# Antibody substitutions against 5-hydroxyisourate hydrolase

The target is 5-hydroxyisourate hydrolase: MSSLSSHILDTSNGMPASSIEIELMSFDSKQTLAVATSDDDGRASFDTTDLCNGDYTLRFYIKPYCIKNFGSSFFPLIEIHFCVDQKRHYHVPLLLSPFSFSSYRGS

The starting antibody Fv, numbered sequentially along each chain: VH: QITLKESGPTLVKPTQTLTLTCSFSGFSLDDVFIRLGWIRQPPGKALEWLALIFPGGGASHTTSLKTRLTISKDTSKNQVVLTMTNMDPVDTATYYCARRDIKDDSNHTSFDIWGQGTTVTVSS VL: ELVLTQPPSVSAAPGQKVTISCSGSSSSFASLSVSWYQQLPGTAPKLLIYDNNKRPSGIPDRFSGSKSGTSATLGITGLQTGDEADYYCGTWDIKKMEGVFGGGTELTVL

Modelled complex:
């Protein structure tokens, strides 16, 4: 069984983005598997959720953060779809700014 | 116009399972920003949050009652169902359904719409 | 575990101002938003204040909210006999994904 974490960094100021709700779902059925919230260091863990091989979605509810910190929210929400195909820890971070975001597979 | 209405039995016996339904209109649980929750209030006492259901069917429950509570949805009927097992006289309360809308930048931490409540008495 | 503490009761005469406090037991409350609810006798709670200090449409501006650190305050000016109610503070603990309410404050208008 694989494990999962995420990390949200506000790239407009180089600081962690805290208090963002993150929903982990199956990709095909959109069934909620877990919900977590980014901590003061911008980190969220789904390590108590054992992941079988398959396709998943992380949904980041960034709008409250963006309104508070950027004055508006260009993105109503952000979703990242990813595949689990090996037994390992997956790290799927979000780099967030007012009008762009990026992600990558970390460790 | 957004409305929530609670329904279910008004009297249950100790050890029985309570099933309450929240019927709603004016919004959809397909809206990923909407959560529905249950709050109860024993007679003359404070509000106590019980559970919340997310759009994808996941749930959060108050830790003290987690093993007794189940919350589910029926999207075809615009309903959310709370089930509480092993009822006891201390569970006598008015049960409220309430909405949390996290899309509204002004309401992201609050319950903005409440049902009228349904009173449940647990007695032999 | 986050506990929100309110005075059990407050009172004031019509036309006066009253404040109701809400104190969080944990430093984590400093970063959370607070909401306030009015519960008139025999009725469901109604949202008065959200996001610390904002009013929903239809709530008069004599109701106000503020928050500093782990303490929040509901202010009511120009008290009316119709303001007699129970008042609750509440928050959503984003980290635990749980709702939290204060113990409530009974307002009497004498």
């Amino acid at each position: 069984m694989s494990s999962l974490s995420s990390h949200i960094l506000d790239t407009s100021n180089g600081m962690p983005a805290s208090s963002i709700e993150i929903e982990l779902m199956s990709f095909d059925s959109k069934q909620t598997l877990a919900v977590a919230t980014s901590d003061d260091d911008g980190r969220a863990s789904f390590d108590t959720t054992d992941l079988c091989n398959g396709d998943y979605t992380l949904r980041f509810y960034i709008k409250p953060y963006c309104i508070k910190n950027f004055g508006s929210s260009f993105f109503p929400l952000i979703e990242i779809h990813f595949c689990v195909d090996q037994k390992r820890h997956y790290h799927v971070p979000l780099l967030l700014s007012p009008f762009s975001f990026s992600s990558y597979r970390g460790s | 116009q957004i409305t929530l209405k609670e329904s279910g039995p008004t009297l249950v016996k100790p050890t029985q399972t309570l099933t309450l339904t929240c019927s709603f209109s004016g919004f959809s649980l397909d809206d990923v920003f909407i959560r529905l929750g249950w709050i109860r209030q024993p007679p003359g006492k404070a509000l106590e949050w019980l559970a919340l259901i997310f759009p994808g069917g996941g749930a959060s429950h108050t830790t003290s009652l987690k093993t007794r509570l189940t919350i589910s949805k029926d999207t075809s009927k615009n309903q959310v169902v709370l089930t509480m097992t092993n009822m006891d006289p201390v569970d006598t309360a008015t049960y409220y359904c309430a909405r949390r809308d996290i899309k509204d930048d002004s309401n992201h931490t609050s319950f903005d719409i409440w049902g009228q409540g349904t009173t449940v008495t647990v007695s032999s | 575990e986050l506990v929100l503490t309110q005075p059990p009761s407050v009172s004031a005469a019509p036309g006066q101002k009253v404040t109701i406090s809400c104190s969080g037991s944990s430093s984590s409350f400093a970063s959370l938003s607070v909401s306030w609810y009015q519960q008139l006798p025999g009725t469901a709670p109604k949202l008065l204040i959200y996001d610390n200090n904002k009013r929903p449409s239809g709530i008069p501006d004599r109701f106000s909210g503020s928050k500093s650190g782990t303490s929040a305050t509901l202010g009511i000016t120009g008290l009316q006999t119709g303001d007699e109610a129970d008042y609750y503070c509440g928050t959503w603990d984003i980290k635990k994904m749980e709702g939290v309410f204060g113990g409530g404050t009974e307002l009497t208008v004498l």

All structures here are predictions, and the binding outcomes are computed from them rather than measured.

## CDR-H2 and its neighbours

Q: Heavy G56 makes a backbone-to-backbone hydrogen bond with target T32, which heavy G57 grazes. What do heavy G56D and G57N do?

A: Predicted affinity falls sharply, and the start is retained. The model finds no reliable pose. The turn may need glycine's small size or backbone freedom at one or both positions.

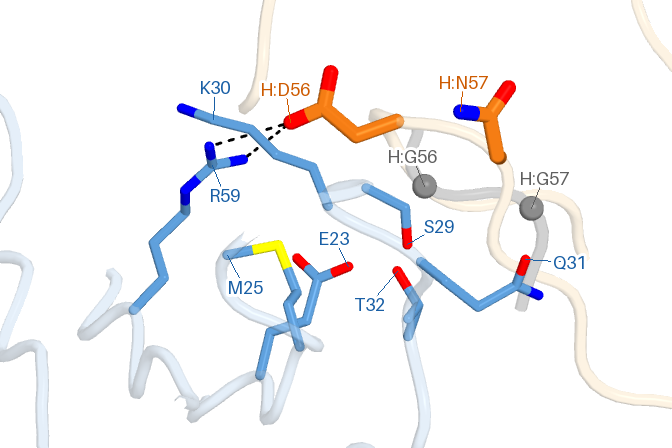
Heavy G56D and G57N with target E23, K30 and T32, showing old side chains in gray, new ones in orange and target residues in blue. In every panel, a dashed line is a polar contact in that particular model; only those that persist from model to model count as bonds in the text.

Q: Heavy R35 forms a salt bridge with target E21, and light M97 rests against target V35. How do heavy R35S and light M97G fare?

A: The design is far less likely to bind, by the model, and is dropped. Its placement is uncertain, but the shorter residues presumably surrender both a charge pair and a hydrophobic contact.

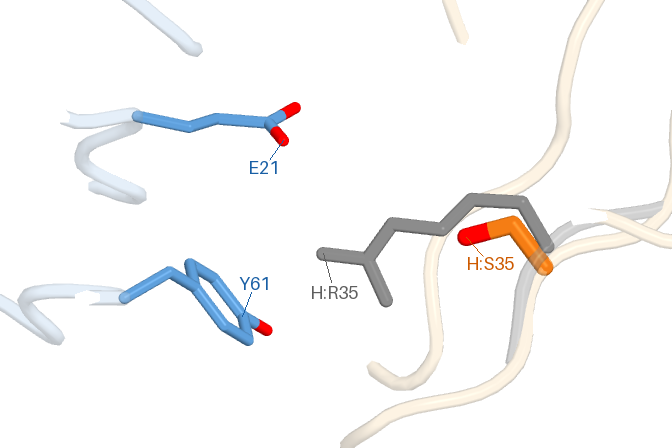
Heavy R35S with target E21 and Y61.

Q: Heavy F54 lies against target V35. What follows from heavy F54Y?

A: Predicted affinity rises greatly, making this the best design so far. The ring still meets target V35, while light M97 gains target A36 and heavy F33 loses its packing with target P76. The added hydroxyl may suit the polar surroundings, though no new hydrogen bond accounts for the gain.

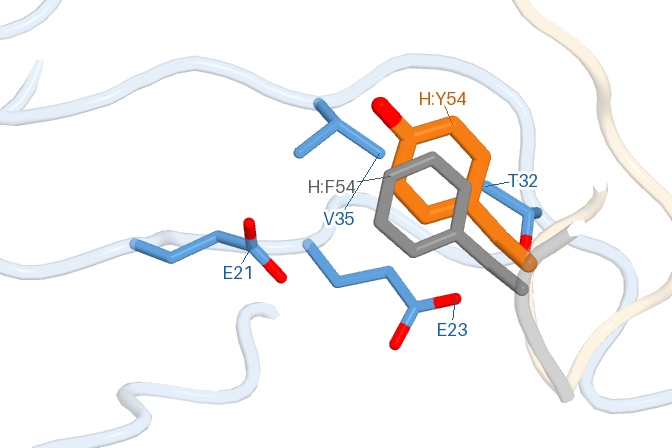
Heavy F54Y with target E21, E23, T32 and V35.

Q: Heavy L36 has no consistent target contact, while light M97 covers target V35 and A36. What about heavy L36A with light M97L?

A: This design is predicted to bind more tightly, and both substitutions carry forward. Light L97 keeps only target V35. Heavy R35 now leans on target Y61, and the heavy G56 backbone bonds to target E23. Either substitution might help the loops settle.

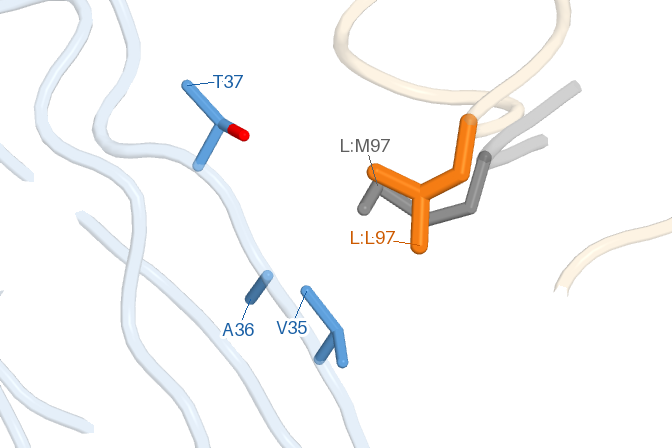
Light M97L with target V35, A36 and T37.

## Around the heavy-chain loops

Q: Neither heavy D30 nor heavy N107 steadily contacts the target. What happens with heavy D30S and N107G?

A: The pair is expected to help and joins the best design so far. Neither new residue engages the target, and heavy D105 loses its packing against target I67, so the contacts leave the gain unexplained.

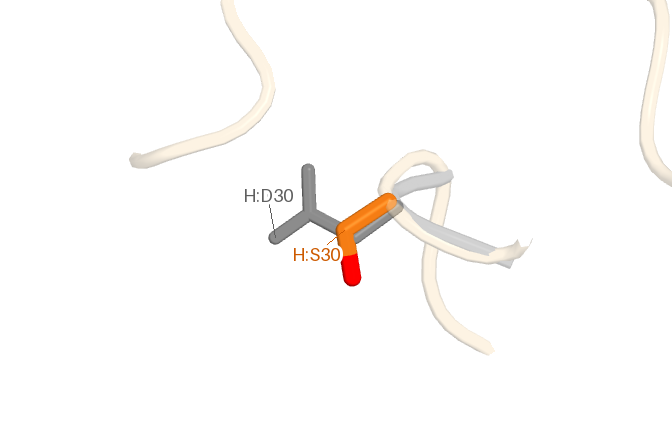
Heavy D30S, with no target residue close enough to draw.

Q: Heavy G58 brushes target T32, and heavy D104 skims target K63, P64 and I67. How does the design respond to heavy G58N and D104S?

A: It is predicted to bind much more weakly, so neither stays. Heavy N58 presses on target T32, while heavy S104 has no lasting contact. Heavy R100 gains a salt bridge to target E21 and heavy H108 meets target P64, but heavy G56 loses its backbone-to-backbone bond with target T32. That loss may outweigh the additions.

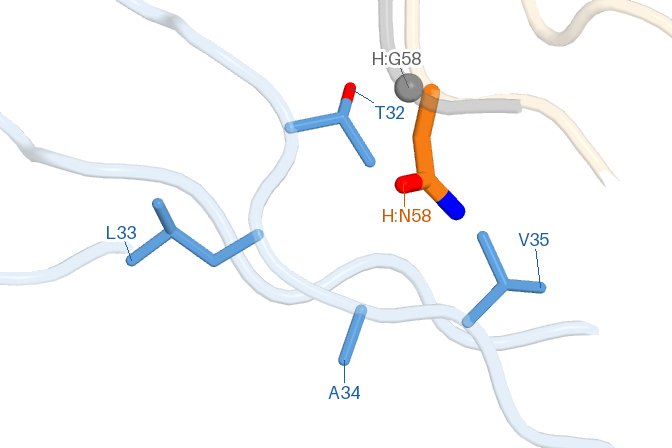
Heavy G58N with target T32, L33, A34 and V35.

Q: The heavy G56 backbone bonds to target E23 and T32, and heavy G58 just reaches target T32. What do heavy G56A and G58N bring?

A: They are expected to hurt badly and are discarded. No dependable pose emerges. Even a methyl group might crowd this turn, although heavy G58N could also be responsible.

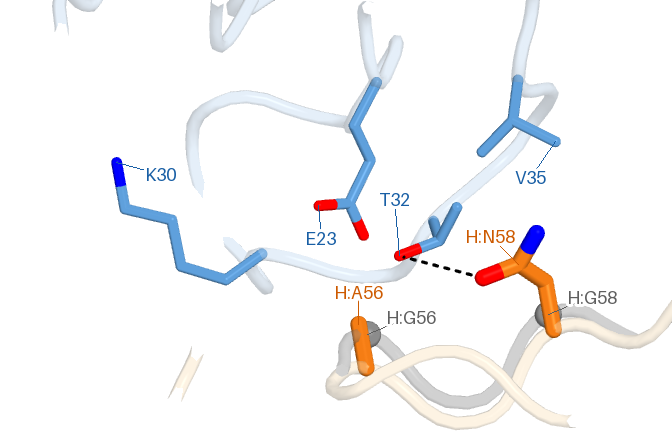
Heavy G56A and G58N with target E23, K30, T32 and V35.

Q: Heavy H108 makes glancing contact with target S19. What is the effect of heavy H108L?

A: Predicted affinity is essentially unchanged, and histidine stays. Leucine touches target S19 just as lightly, suggesting that neither side chain contributes much.

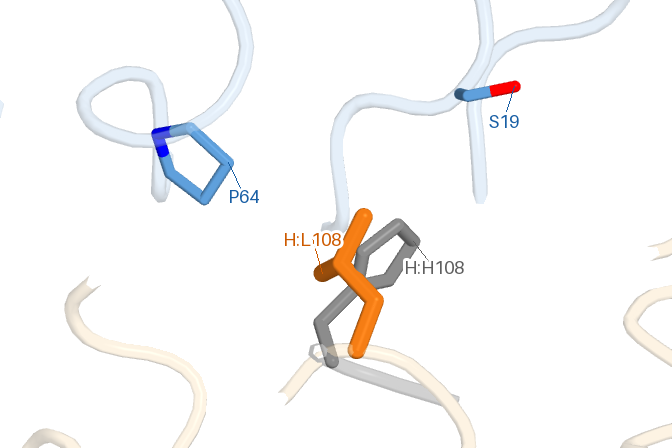
Heavy H108L with target S19 and P64.

## The light-chain edge

Q: Light S31 grazes target D40, and light K95 grazes target D39. What comes of light S31R and K95F?

A: By the model, binding becomes far less likely, and the pair is set aside. Light R31 forms no salt bridge, still only brushing target D40, and light F95 has no stable contact. Heavy V32 and H108 gain packing on target L77 and P64, respectively. Removing a lysine near acidic residues may be costly, but such faint contacts explain little.

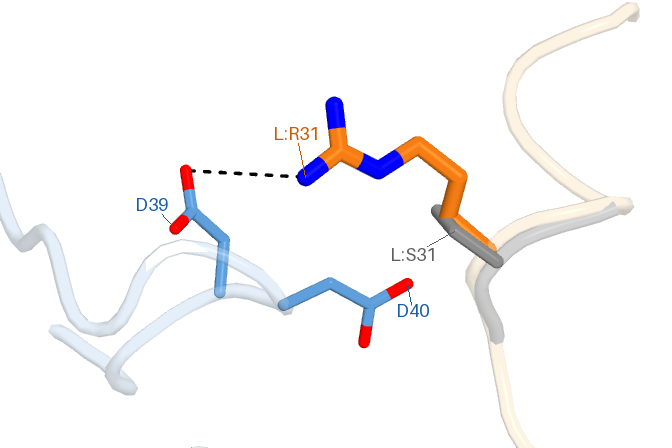
Light S31R with target D39 and D40, the old binder overlaid on the new pose.

## Around target T32, V35 and Y61

Q: Heavy G56 hydrogen-bonds through its backbone to target E23 and T32, and heavy G57 lightly touches the latter. How do heavy G56L and G57H compare?

A: A steep fall in predicted affinity leaves the glycines in place. The model cannot position this design with confidence, plausibly because bulky side chains obstruct the backbones' close approach.

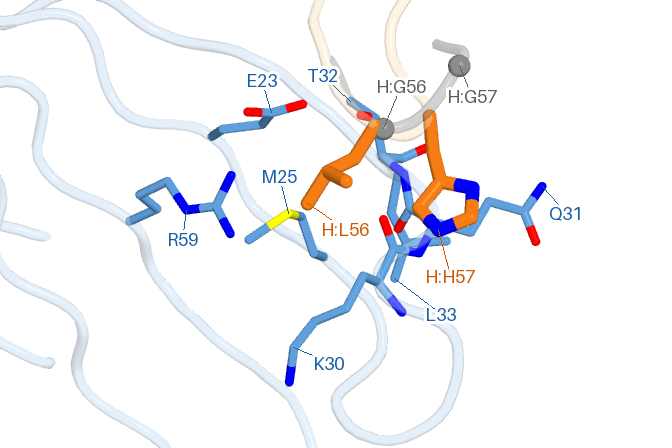
Heavy G56L and G57H overlaid on the earlier pose, with target E23, Q31, T32 and R59.

Q: Heavy F33 sits against target Y61 and P76, and light L97 against target V35. What results from heavy F33I and light L97I?

A: Much weaker binding is predicted, and neither is kept. There is no trustworthy pose to inspect. Isoleucine is hydrophobic too, but branches nearer the backbone, so shape probably matters at one or both sites.

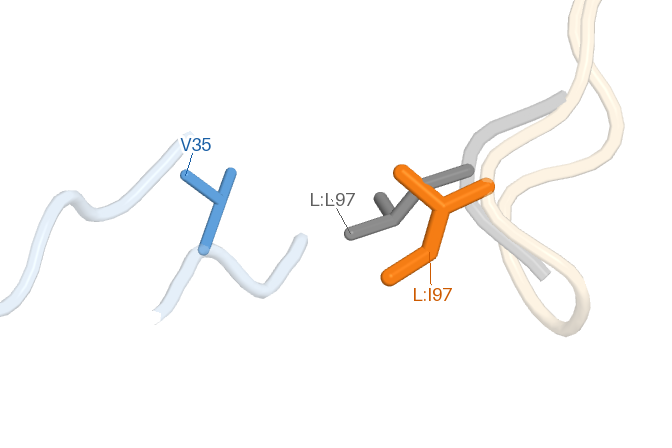
Light L97I overlaid on the earlier pose, with target V35.

Q: Heavy V32 contacts target R59 and bonds through its backbone to target Y61, while heavy D105 skims target P64. What do heavy V32D and D105K do?

A: Predicted affinity falls a long way, and both are dropped. Heavy D32 forms a salt bridge with target R59, and heavy K105 finds no steady partner. The pose shifts, losing the bond to target Y61 and the one from heavy G56 to target E23. The charge pair apparently cannot compensate for the disturbed fit.

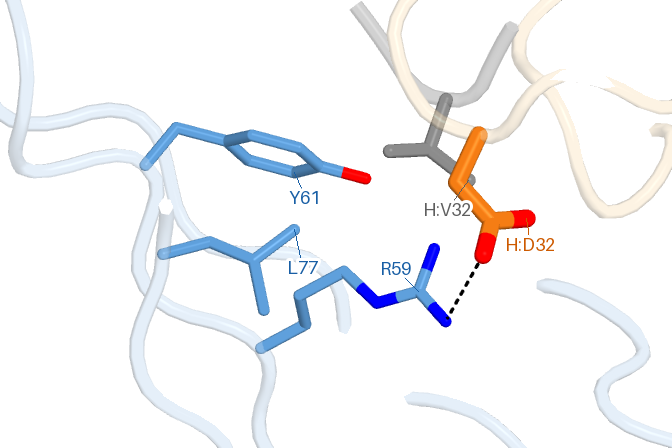
Heavy V32D with target R59, Y61 and L77.

Q: Heavy F33 rests on target Y61 and P76, and heavy S106 brushes target P64. What about heavy F33V with S106I?

A: The model makes this design much less likely to bind, so it goes no further. Neither new residue holds a contact, and the antibody shifts, bringing heavy V32 onto target L77 and heavy H108 onto target P64. Valine is probably too short to replace the ring.

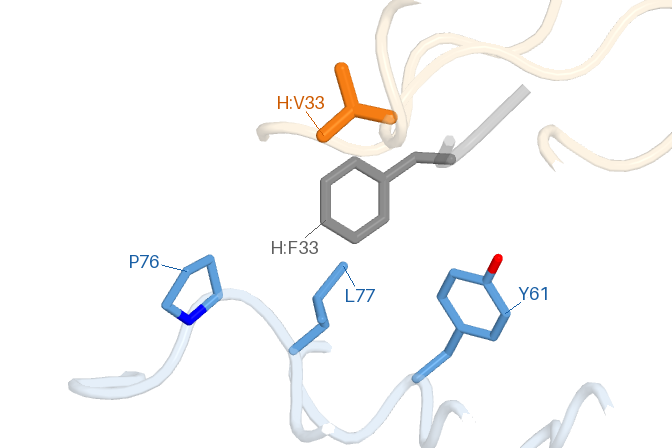
Heavy F33V with target Y61, P76 and L77.

Q: Heavy Y54 lies on target V35, while heavy D104 lightly meets target K63, P64 and I67. How do heavy Y54P and D104A fare?

A: The substitutions are expected to hurt severely and are not adopted. No convincing pose is found. Proline removes the aromatic ring and may distort CDR-H2, though its effect cannot be separated from the alanine's.

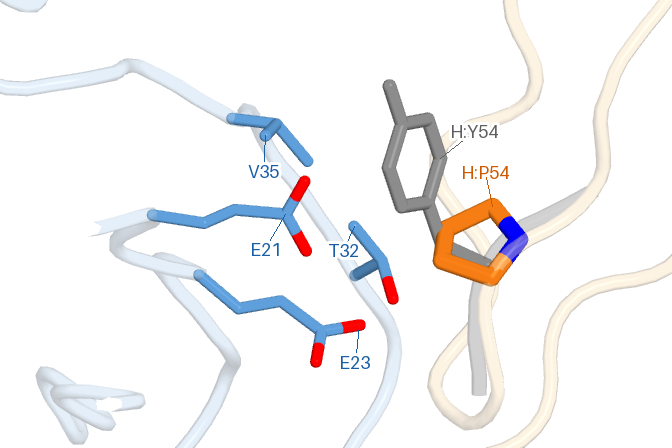
Heavy Y54P overlaid on the earlier pose, with target E21, E23, T32 and V35.

Q: Heavy P55 grazes target E23, T32, R59 and Y61, and light L97 contacts target V35. What follows from heavy P55V and light L97Y?

A: The design is predicted to bind far more weakly and is set aside. Light Y97 covers target V35 and A36 and hydrogen-bonds to the V35 backbone, while heavy V32 gains target L77. Heavy V55 loses only the faint touch on target T32. These contacts do not explain the fall, but proline may have been shaping the loop.

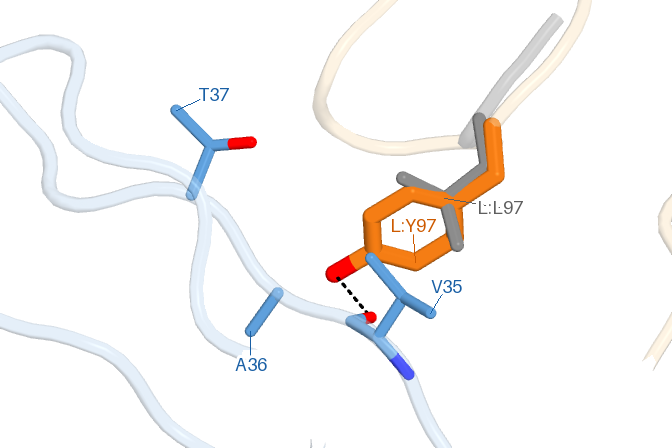
Light L97Y with target V35, A36 and T37.

Q: Heavy F33 presses against target Y61 and P76, and heavy D104 brushes target K63, P64 and I67. What happens with heavy F33M and D104V?

A: Predicted affinity falls, and the best design so far stands. Heavy M33 only skims target Y61 and P76, and heavy V104 makes no regular contact. A flexible chain seems to fill this site less well than a flat ring, though losing the aspartate may also matter.

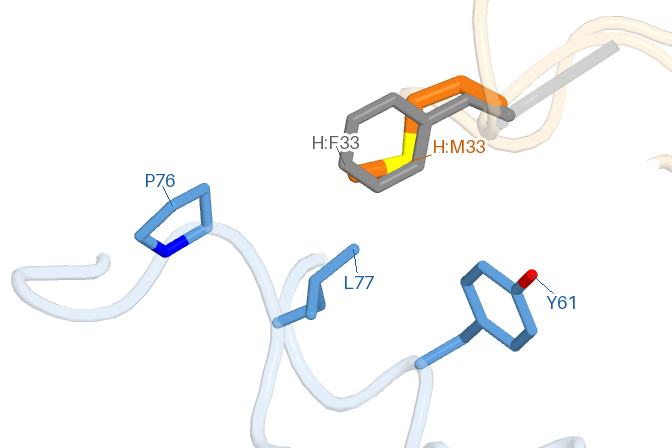
Heavy F33M with target Y61, P76 and L77.

Q: Heavy G58 just touches target T32, and light L97 leans on target V35. What do heavy G58E and light L97W bring?

A: Binding is far less likely, by the model, and neither carries forward. The pose is unresolved. Glutamate might disturb the glycine-rich turn, or tryptophan might be too large beside target V35.

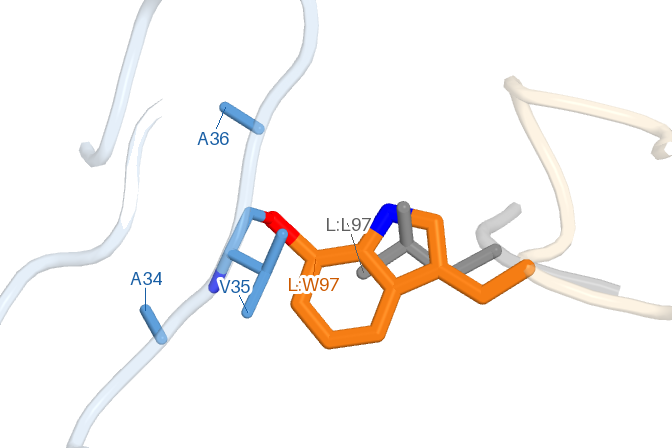
Light L97W with target A34, V35 and A36.

## The whole interface

The best design overall carries heavy D30S, L36A, F54Y and N107G with light M97L. Its interface is confidently modelled, and it is predicted to bind far more tightly than the start.

Its sequence: VH: QITLKESGPTLVKPTQTLTLTCSFSGFSLSDVFIRAGWIRQPPGKALEWLALIYPGGGASHTTSLKTRLTISKDTSKNQVVLTMTNMDPVDTATYYCARRDIKDDSGHTSFDIWGQGTTVTVSS VL: ELVLTQPPSVSAAPGQKVTISCSGSSSSFASLSVSWYQQLPGTAPKLLIYDNNKRPSGIPDRFSGSKSGTSATLGITGLQTGDEADYYCGTWDIKKLEGVFGGGTELTVL

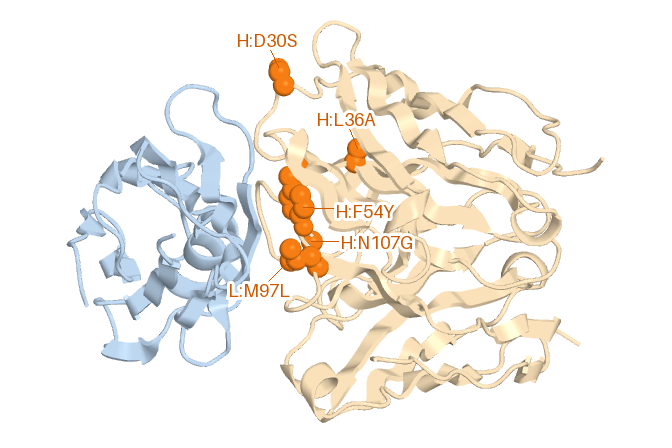
The final complex, with the target pale blue, the binder pale orange and side chains that differ from the start as orange spheres.

The predictions favor a binder that covers target V35 and Y61. At target V35, they prefer tyrosine at heavy 54, the only gain traced to a single substitution, alongside a medium-sized hydrophobic residue such as leucine at light 97. Around target Y61, they favor an aromatic ring at heavy 33 and aliphatic side chains at heavy 32 and 102. Heavy R35 supplies a positive charge for target E21, while heavy K103 and light I94 rest on target K63 and T37, respectively.

They also favor keeping heavy P55 and the glycines at heavy 56 to 58, with the heavy G56 backbone bonded to target E23 and T32. Although the evidence comes from paired substitutions, it argues against adding side chains at those glycines, removing either aromatic ring, or trading backbone hydrogen bonds for a new salt bridge.